# Mutating a nanobody against a DsrE family protein

Target, a DsrE family protein from Micrococcaceae: MELSDRETGGTSSEPETRIDVAARTDDALPGLVMHGFGPDSGTWLAGVLRSAGNSRRALGPDRRVEVVVQGFGVRLLRSGIGNESALDGALSQDIHVLACRNSMTHAAVQTDELHRGVETVDAAVAHLARRQWEGWAYVRL

Starting nanobody, numbered sequentially along the chain: QVQLVESGGGLVQAEGSLRLSCLVSGDTDFNYSMGWYRQAPGKQREFVARIFNNGYGIYADSVRGRFTISKDNSKKTLYLQMGSLQPEDTAVYYCRLDSYRDYWGQGTQVTVSS

Predicted starting complex, target first:
């Protein structure tokens, strides 16, 4: 989604600028969006989350970090299947973990099955496109 | 138009407590996650805590166990209960709404004296 359509630009800890509180849009350093597209088993999700954590630390706090999970791999985001520590680790570092709702439908995953703190997006590819149009870096893992 | 207004900051002694509030107004459904961030002079802004729509809160390691994030959907207000405050917690605290657009408040100063 775009910044305010008036006087807007990149994010966050910028020099003091007098702007309307409602139109404050200086959050907008582009971030990193990581794309996890893998099977419903294995250790690849833990690897993606570990890389996201490493990236969070290396890029600094003003760069937002998202992990978008697409495909049957959304099943790995459910509570009770062994990824909780990796997910909580990423979340506590201000990393957003996003499940594709279309993938959840195809994989028969209900929203209330997701590990706490996992969020959703309508369509992973559309979200990835929007982030890239906003200047975010894209990495597929 | 969405506005976020923080309040509750001030001067407090070490080991004291303070509760910050962030009132959200304008054209939003208040169903997005929200968070608190802080920035000390000369430092980068850092994450403090986030609350998800289901009420689950997560915290930076530096504040876990001392701070509690909560929200009241009926009042459209986000809270940060800060306990066991230390001089290192001195910063401007900002609230953030994580909708499809990022909205930030203008901040409230917290100063912890030793």
């Amino acid at each position: 989604m775009e910044l305010s359509d008036r006087e807007t630009g990149g994010t966050s800890s910028e020099p003091e600028t007098r702007i309307d509180v409602a139109a404050r849009t200086d959050d907008a350093l582009p971030g990193l969006v990581m794309h996890g597209f893998g099977p419903d088993s294995g250790t690849w999700l833990a690897g993606v989350l570990r890389s996201a954590g490493n990236s969070r630390r290396a890029l600094g706090p003003d760069r937002r970090v998202e992990v978008v999970v697409q495909g049957f791999g959304v099943r790995l985001l459910r509570s009770g299947i062994g990824n909780e520590s990796a997910l909580d680790g990423a979340l506590s570092q201000d990393i957003h973990v996003l499940a594709c709702r279309n993938s959840m439908t195809h994989a028969a995953v209900q929203t209330d099955e997701l590990h706490r703190g996992v969020e959703t997006v309508d369509a992973a590819v559309a979200h990835l496109a929007r982030r890239q149009w906003e200047g975010w870096a894209y990495v597929r893992l | 138009q969405v506005q976020l207004v923080e309040s509750g900051g001030g001067l407090v002694q070490a080991e004291g407590s303070l509760r910050l509030s962030c009132l959200v107004s304008g054209d939003t459904d208040f169903n997005y996650s929200m968070g608190w961030y802080r920035q000390a002079p000369g430092k980068q802004r850092e994450f403090v805590a986030r609350i998800f729509n289901n009420g689950y809160g997560i915290y930076a390691d530096s504040v876990r166990g001392r701070f509690t994030i909560s929200k009241d959907n009926s009042k459209k207000t986000l809270y940060l209960q800060m306990g066991s405050l230390q001089p290192e917690d001195t910063a401007v605290y900002y609230c953030r709404l994580d909708s499809y657009r990022d909205y930030w408040g203008q901040g409230t100063q917290v100063t912890v004296s030793s």

All structures and effects here are computed rather than measured, and come from comparing predicted interfaces.

## R96->T

Binder R96, in CDR3, packs against target R64 although both are positive. With threonine here, predicted binding is weaker, and the starting design remains the running best. The mutant has no reliable pose. Arginine's packing may be worth more than the repulsion costs.

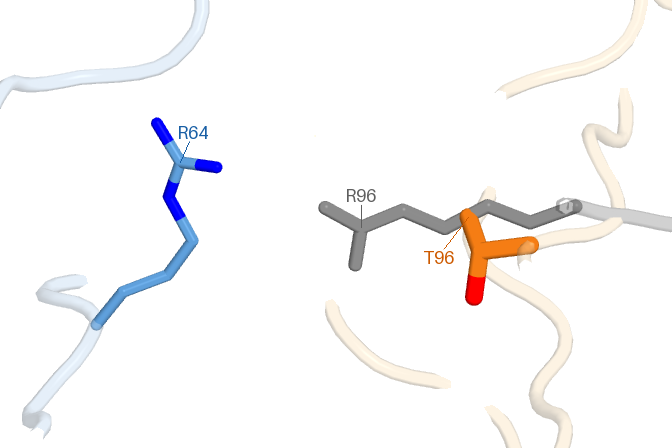
R96->T beside target R64, with the old side chain gray, the new one orange and target residues blue. Throughout, dashed lines are the polar contacts of just the one model drawn; some don't hold up in repeat predictions, and the text doesn't count them.

## D98->E

Binder D98, also in CDR3, rests against target H96. Glutamate is predicted to improve binding and becomes part of the running best.

The pose shifts, and E98 hydrogen-bonds to target H96 while packing and forming a salt bridge with target R64. Binder R96 stops packing on that arginine. The extra methylene probably lets the same negative charge reach both partners.

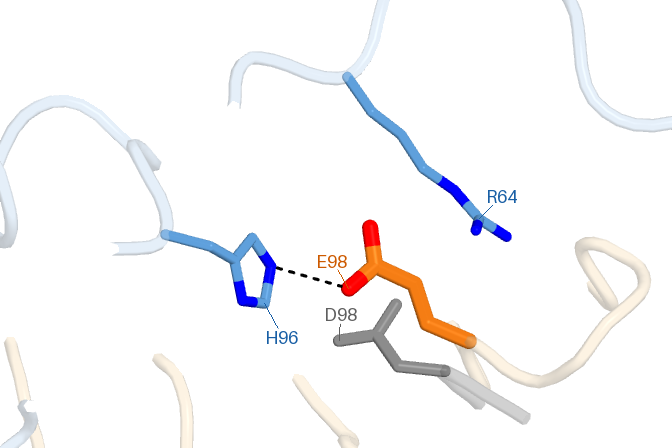
D98->E with target R64 and H96.

## I58->V

In CDR2, binder I58 makes a hydrophobic contact with L91 on a target helix. Predicted binding is stronger with valine, which is carried forward. V58 still touches target L91 in an adjusted pose. The contacts do not explain the gain, though a smaller side chain may let the surfaces settle together.

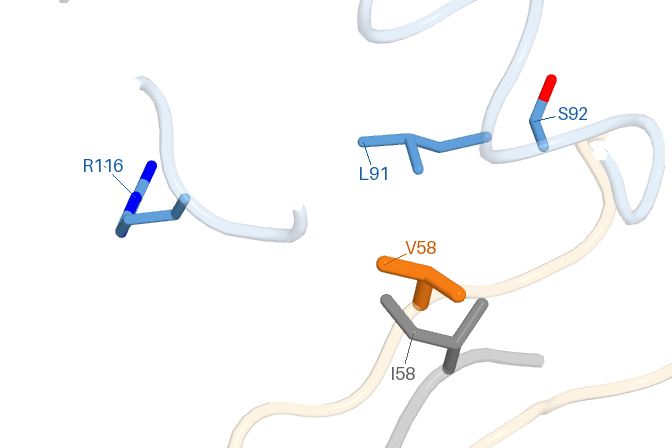
I58->V with target L91, S92 and R116.

## R50->N

Binder R50, in CDR2, forms a salt bridge with target D94, hydrogen-bonds to target H96 and the I95 backbone, and packs on D94 and H96. Asparagine is predicted to impair binding severely, so R50 stays. No dependable pose emerges, probably because a short, neutral amide has neither the reach nor the charge for this network.

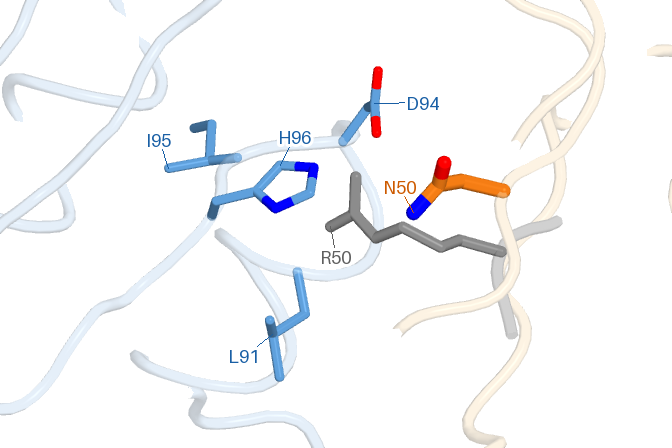
R50->N with target L91, D94, I95 and H96.

## F30->G, N31->Q, N53->D and R101->K

Binder F30 and N31 in CDR1 and N53 in CDR2 have no consistent target partners, while R101 in CDR3 forms a salt bridge with target D27. Together the mutations make predicted binding stronger, and all four enter the running best.

The first three positions still make no lasting contact. K101 gives up the salt bridge and has a backbone hydrogen bond to target R64. A better-placed CDR3 could be responsible, but no single mutation can be credited.

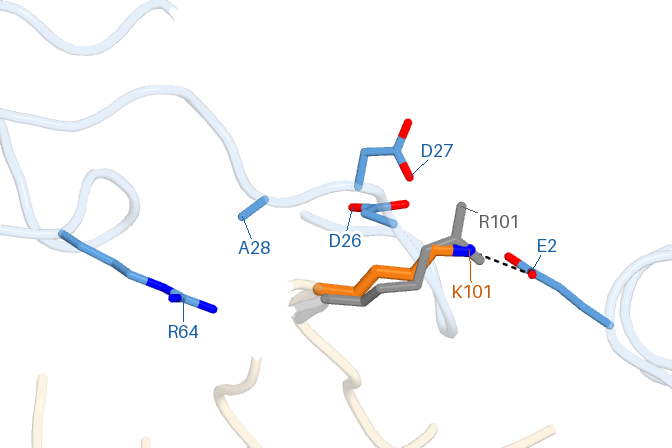
R101->K with target E2, D26, D27, A28 and R64.

## R50->S, R96->K, S99->Y and K101->R

Binder R50 holds target D94 and H96, binder R96 lies near target R64, and the backbones of binder S99 and K101 hydrogen-bond to that same arginine. Predicted binding is much weaker for this mutant, and it is dropped.

It cannot be placed with confidence. Losing R50 is a plausible cause, given the asparagine result, though the CDR3 mutations may contribute.

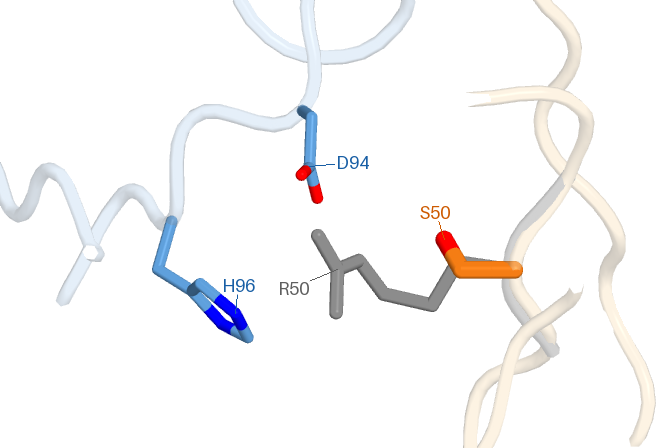
R50->S with target D94 and H96.

## E98->Y

Binder E98 packs on target R64 and hydrogen-bonds to target H96, but sits near the like charge of target D94. Tyrosine is predicted to impair binding sharply, and glutamate is retained.

In a shifted pose, Y98 packs on H96 and hydrogen-bonds to D94, which also gains a salt bridge from binder R96. However, binder positions 98 and 99 both lose their hold on target R64. Contact there seems to matter more than relieving the repulsion from D94.

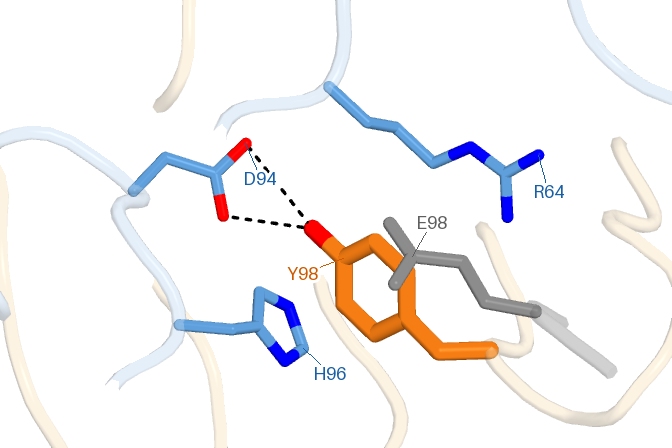
E98->Y with target R64, D94 and H96.

## Y56->I and R96->Y

Binder Y56, in CDR2, lies against target R116 and G117, and binder R96 is still near target R64. The pair leaves predicted binding far weaker and is discarded. Without a trustworthy pose, the cause is uncertain. Isoleucine lacks the flat ring that covered the target loop, and replacing R96 was already unfavorable with threonine.

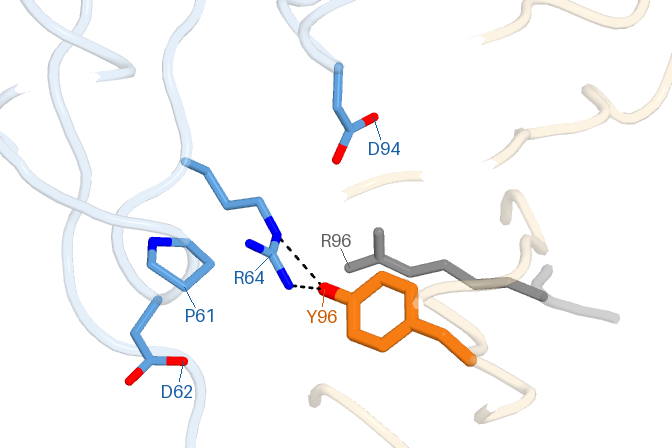
R96->Y with target P61, D62, R64 and D94.

## F52->S and D102->K

Binder F52, in CDR2, packs on target G117 and E119. Binder D102, in CDR3, touches target A28 and forms a salt bridge with target R64. Predicted binding becomes much weaker, leaving the running best unchanged.

The pose moves: S52 only grazes E119, and binder Y56 leaves G117. K102 makes a backbone-to-backbone hydrogen bond with target D26. Binder E98 regains its salt bridge to R64 and binder R50 bonds to the target I95 backbone, evidently without compensating. The missing ring, the added positive charge near R64, or both may be responsible.

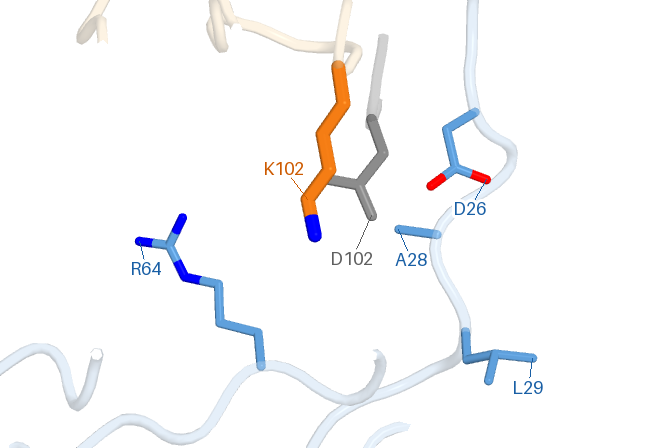
D102->K with target D26, A28, L29 and R64.

## R50->L, Y56->F, S99->T and Y103->P

Among the binder's residues, R50 engages target D94 and H96, Y56 covers target R116 and G117, S99 bonds through its backbone to target R64, and Y103 in CDR3 packs on target T25. This combination is predicted to impair binding greatly and is set aside.

No convincing pose is found. Leucine cannot supply arginine's polar bonds, and proline may distort the end of CDR3, but their effects cannot be separated.

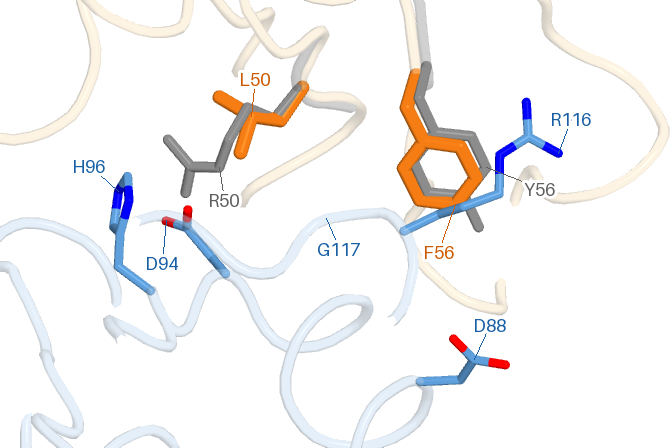
R50->L and Y56->F with target D88, D94, H96, R116 and G117.

## Y59->D, R96->K, E98->R and K101->G

Binder Y59, in CDR2, brushes target S92. Binder R96, E98 and K101 cluster around target R64, with E98 also bonding to target H96. Predicted binding is far weaker, so none of these mutations is kept.

D59 still brushes S92, while K96 and G101 have no stable partners. In the altered pose, R98 packs on H96 and forms salt bridges with target E66 and E119, but approaches the positive target R131. Binder Q31, S33 and Y56 gain hydrogen bonds, whereas binder S99 and W104 lose backbone bonds to target R64 and R24. The new contacts apparently cannot replace the original seating of CDR3.

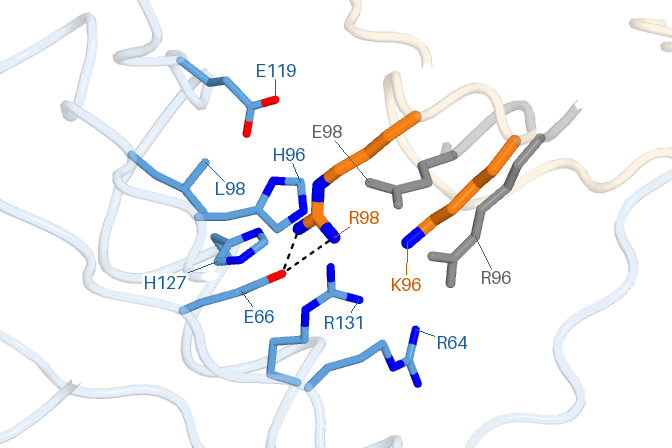
E98->R and R96->K with target R64, E66, H96, L98, E119, H127 and R131.

## T28->I

Binder T28, in CDR1, has no regular contact with the target. Predicted binding is essentially unchanged with isoleucine, and the running best keeps threonine. I28 finds no partner either, which fits a position outside the interface. The pose shifts and binder W104 loses its backbone bond to target R24, at no evident net cost.

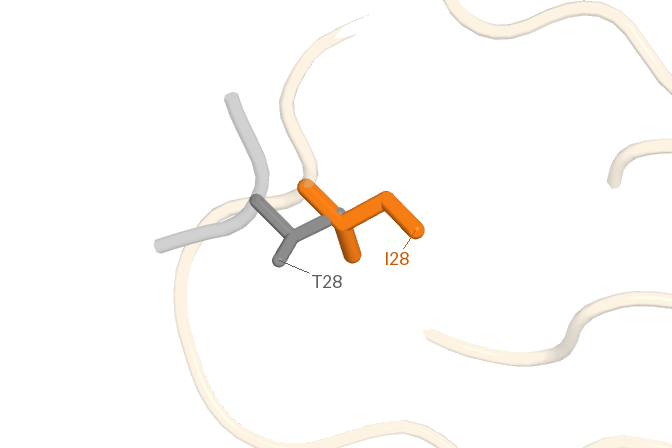
T28->I, with no target residue near enough to draw.

## F52->Y and D102->S

Binder F52 still packs on target G117 and E119, and binder D102 contacts target A28 and R64. These mutations are predicted to improve binding, giving a new running best.

Y52 preserves the ring's contacts, and S102 pairs its backbone with that of target D26. As the pose shifts, binder E98 trades packing on R64 for a salt bridge, and binder Y100 gains packing against target H127 and R130.

The D26 bond and E98 salt bridge also appeared with F52->S and D102->K, so they are not sufficient. The retained ring, the neutral serine and the new helix contacts may all help, though neither mutation is tested alone.

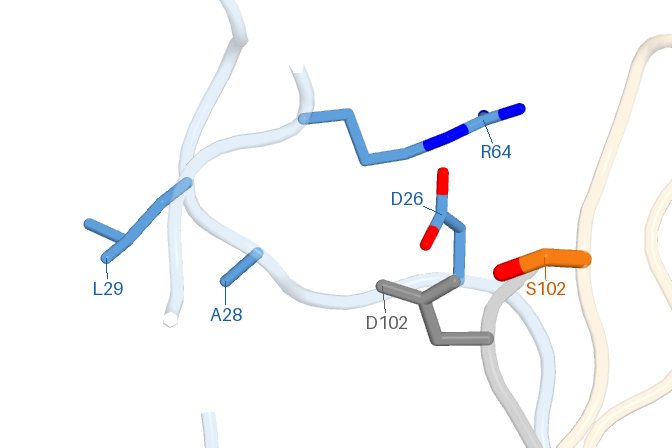
D102->S with target D26, A28, L29 and R64.

## R50->N and K101->E

Binder R50 continues to grip target D94 and H96, while binder K101 now only skims target R64. Predicted binding is much weaker, and both mutations are rejected. The pose is again unresolved. R50->N did similar damage alone, so this says little about glutamate at 101.

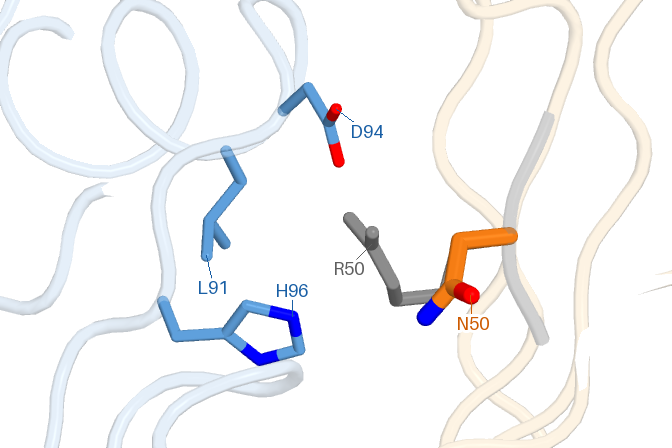
R50->N with target L91, D94 and H96.

## S33->Q

Binder S33, in CDR1, lightly touches target H96 and E119. Glutamine is predicted to impair binding heavily, and serine stays.

Q33 hydrogen-bonds to E119, but the pose changes. Binder E98 loses its salt bridge to target R64, and binder Y100 leaves target H127 and R130. The longer side chain probably gains its local bond by displacing the binder.

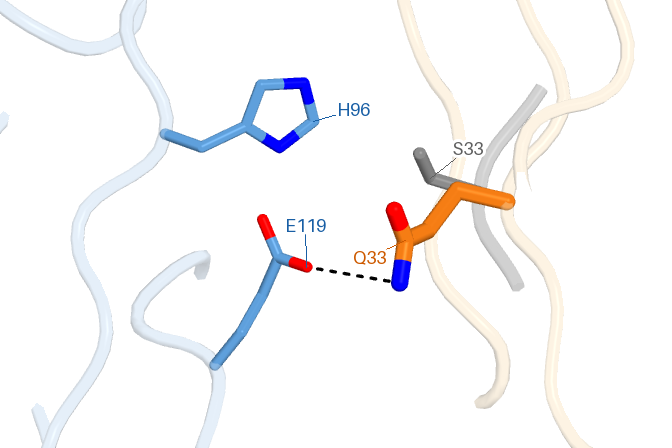
S33->Q with target H96 and E119.

## The resulting design

The best design overall comes from the F52->Y and D102->S mutant: QVQLVESGGGLVQAEGSLRLSCLVSGDTDGQYSMGWYRQAPGKQREFVARIYDNGYGVYADSVRGRFTISKDNSKKTLYLQMGSLQPEDTAVYYCRLESYKSYWGQGTQVTVSS

It also carries F30->G, N31->Q, N53->D, I58->V, D98->E and R101->K. Its interface is modelled with confidence, and its predicted binding is far stronger than that of the starting nanobody.

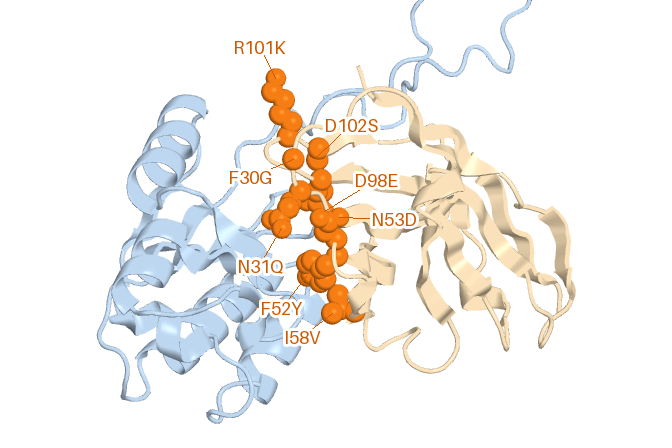
The final complex, with the target pale blue, the binder pale orange and side chains that differ from the start as orange spheres.

## What the target wants from a binder

The predictions favor arginine at binder position 50, facing target D94 and H96, and glutamate at 98, bridging target H96 and R64. They also favor keeping binder R96 despite its like-charged neighbor.

In CDR2, the favored design has aromatic rings at 52 and 56 over target R116, G117 and E119, and a compact valine at 58 against target L91. In CDR3, Y100 lies along target H127, R130, R131 and E134. Binder S102, Y103 and W104 follow the target loop from R24 to D27, partly through backbone bonds. Framework Y37 and F47 pack on target D94, and framework R45 pairs with target D62. Of these, Y100, W104 and the other framework positions are never mutated, so their importance is inferred from contacts alone.

The predictions argue against replacing binder R50 or R96, putting tyrosine at 98, or enlarging S33 to glutamine. Combinations that remove a CDR2 ring or reverse the charge at 98 or 102 also fare poorly. A new hydrogen bond or salt bridge seems to help only if the rest of the interface stays well seated.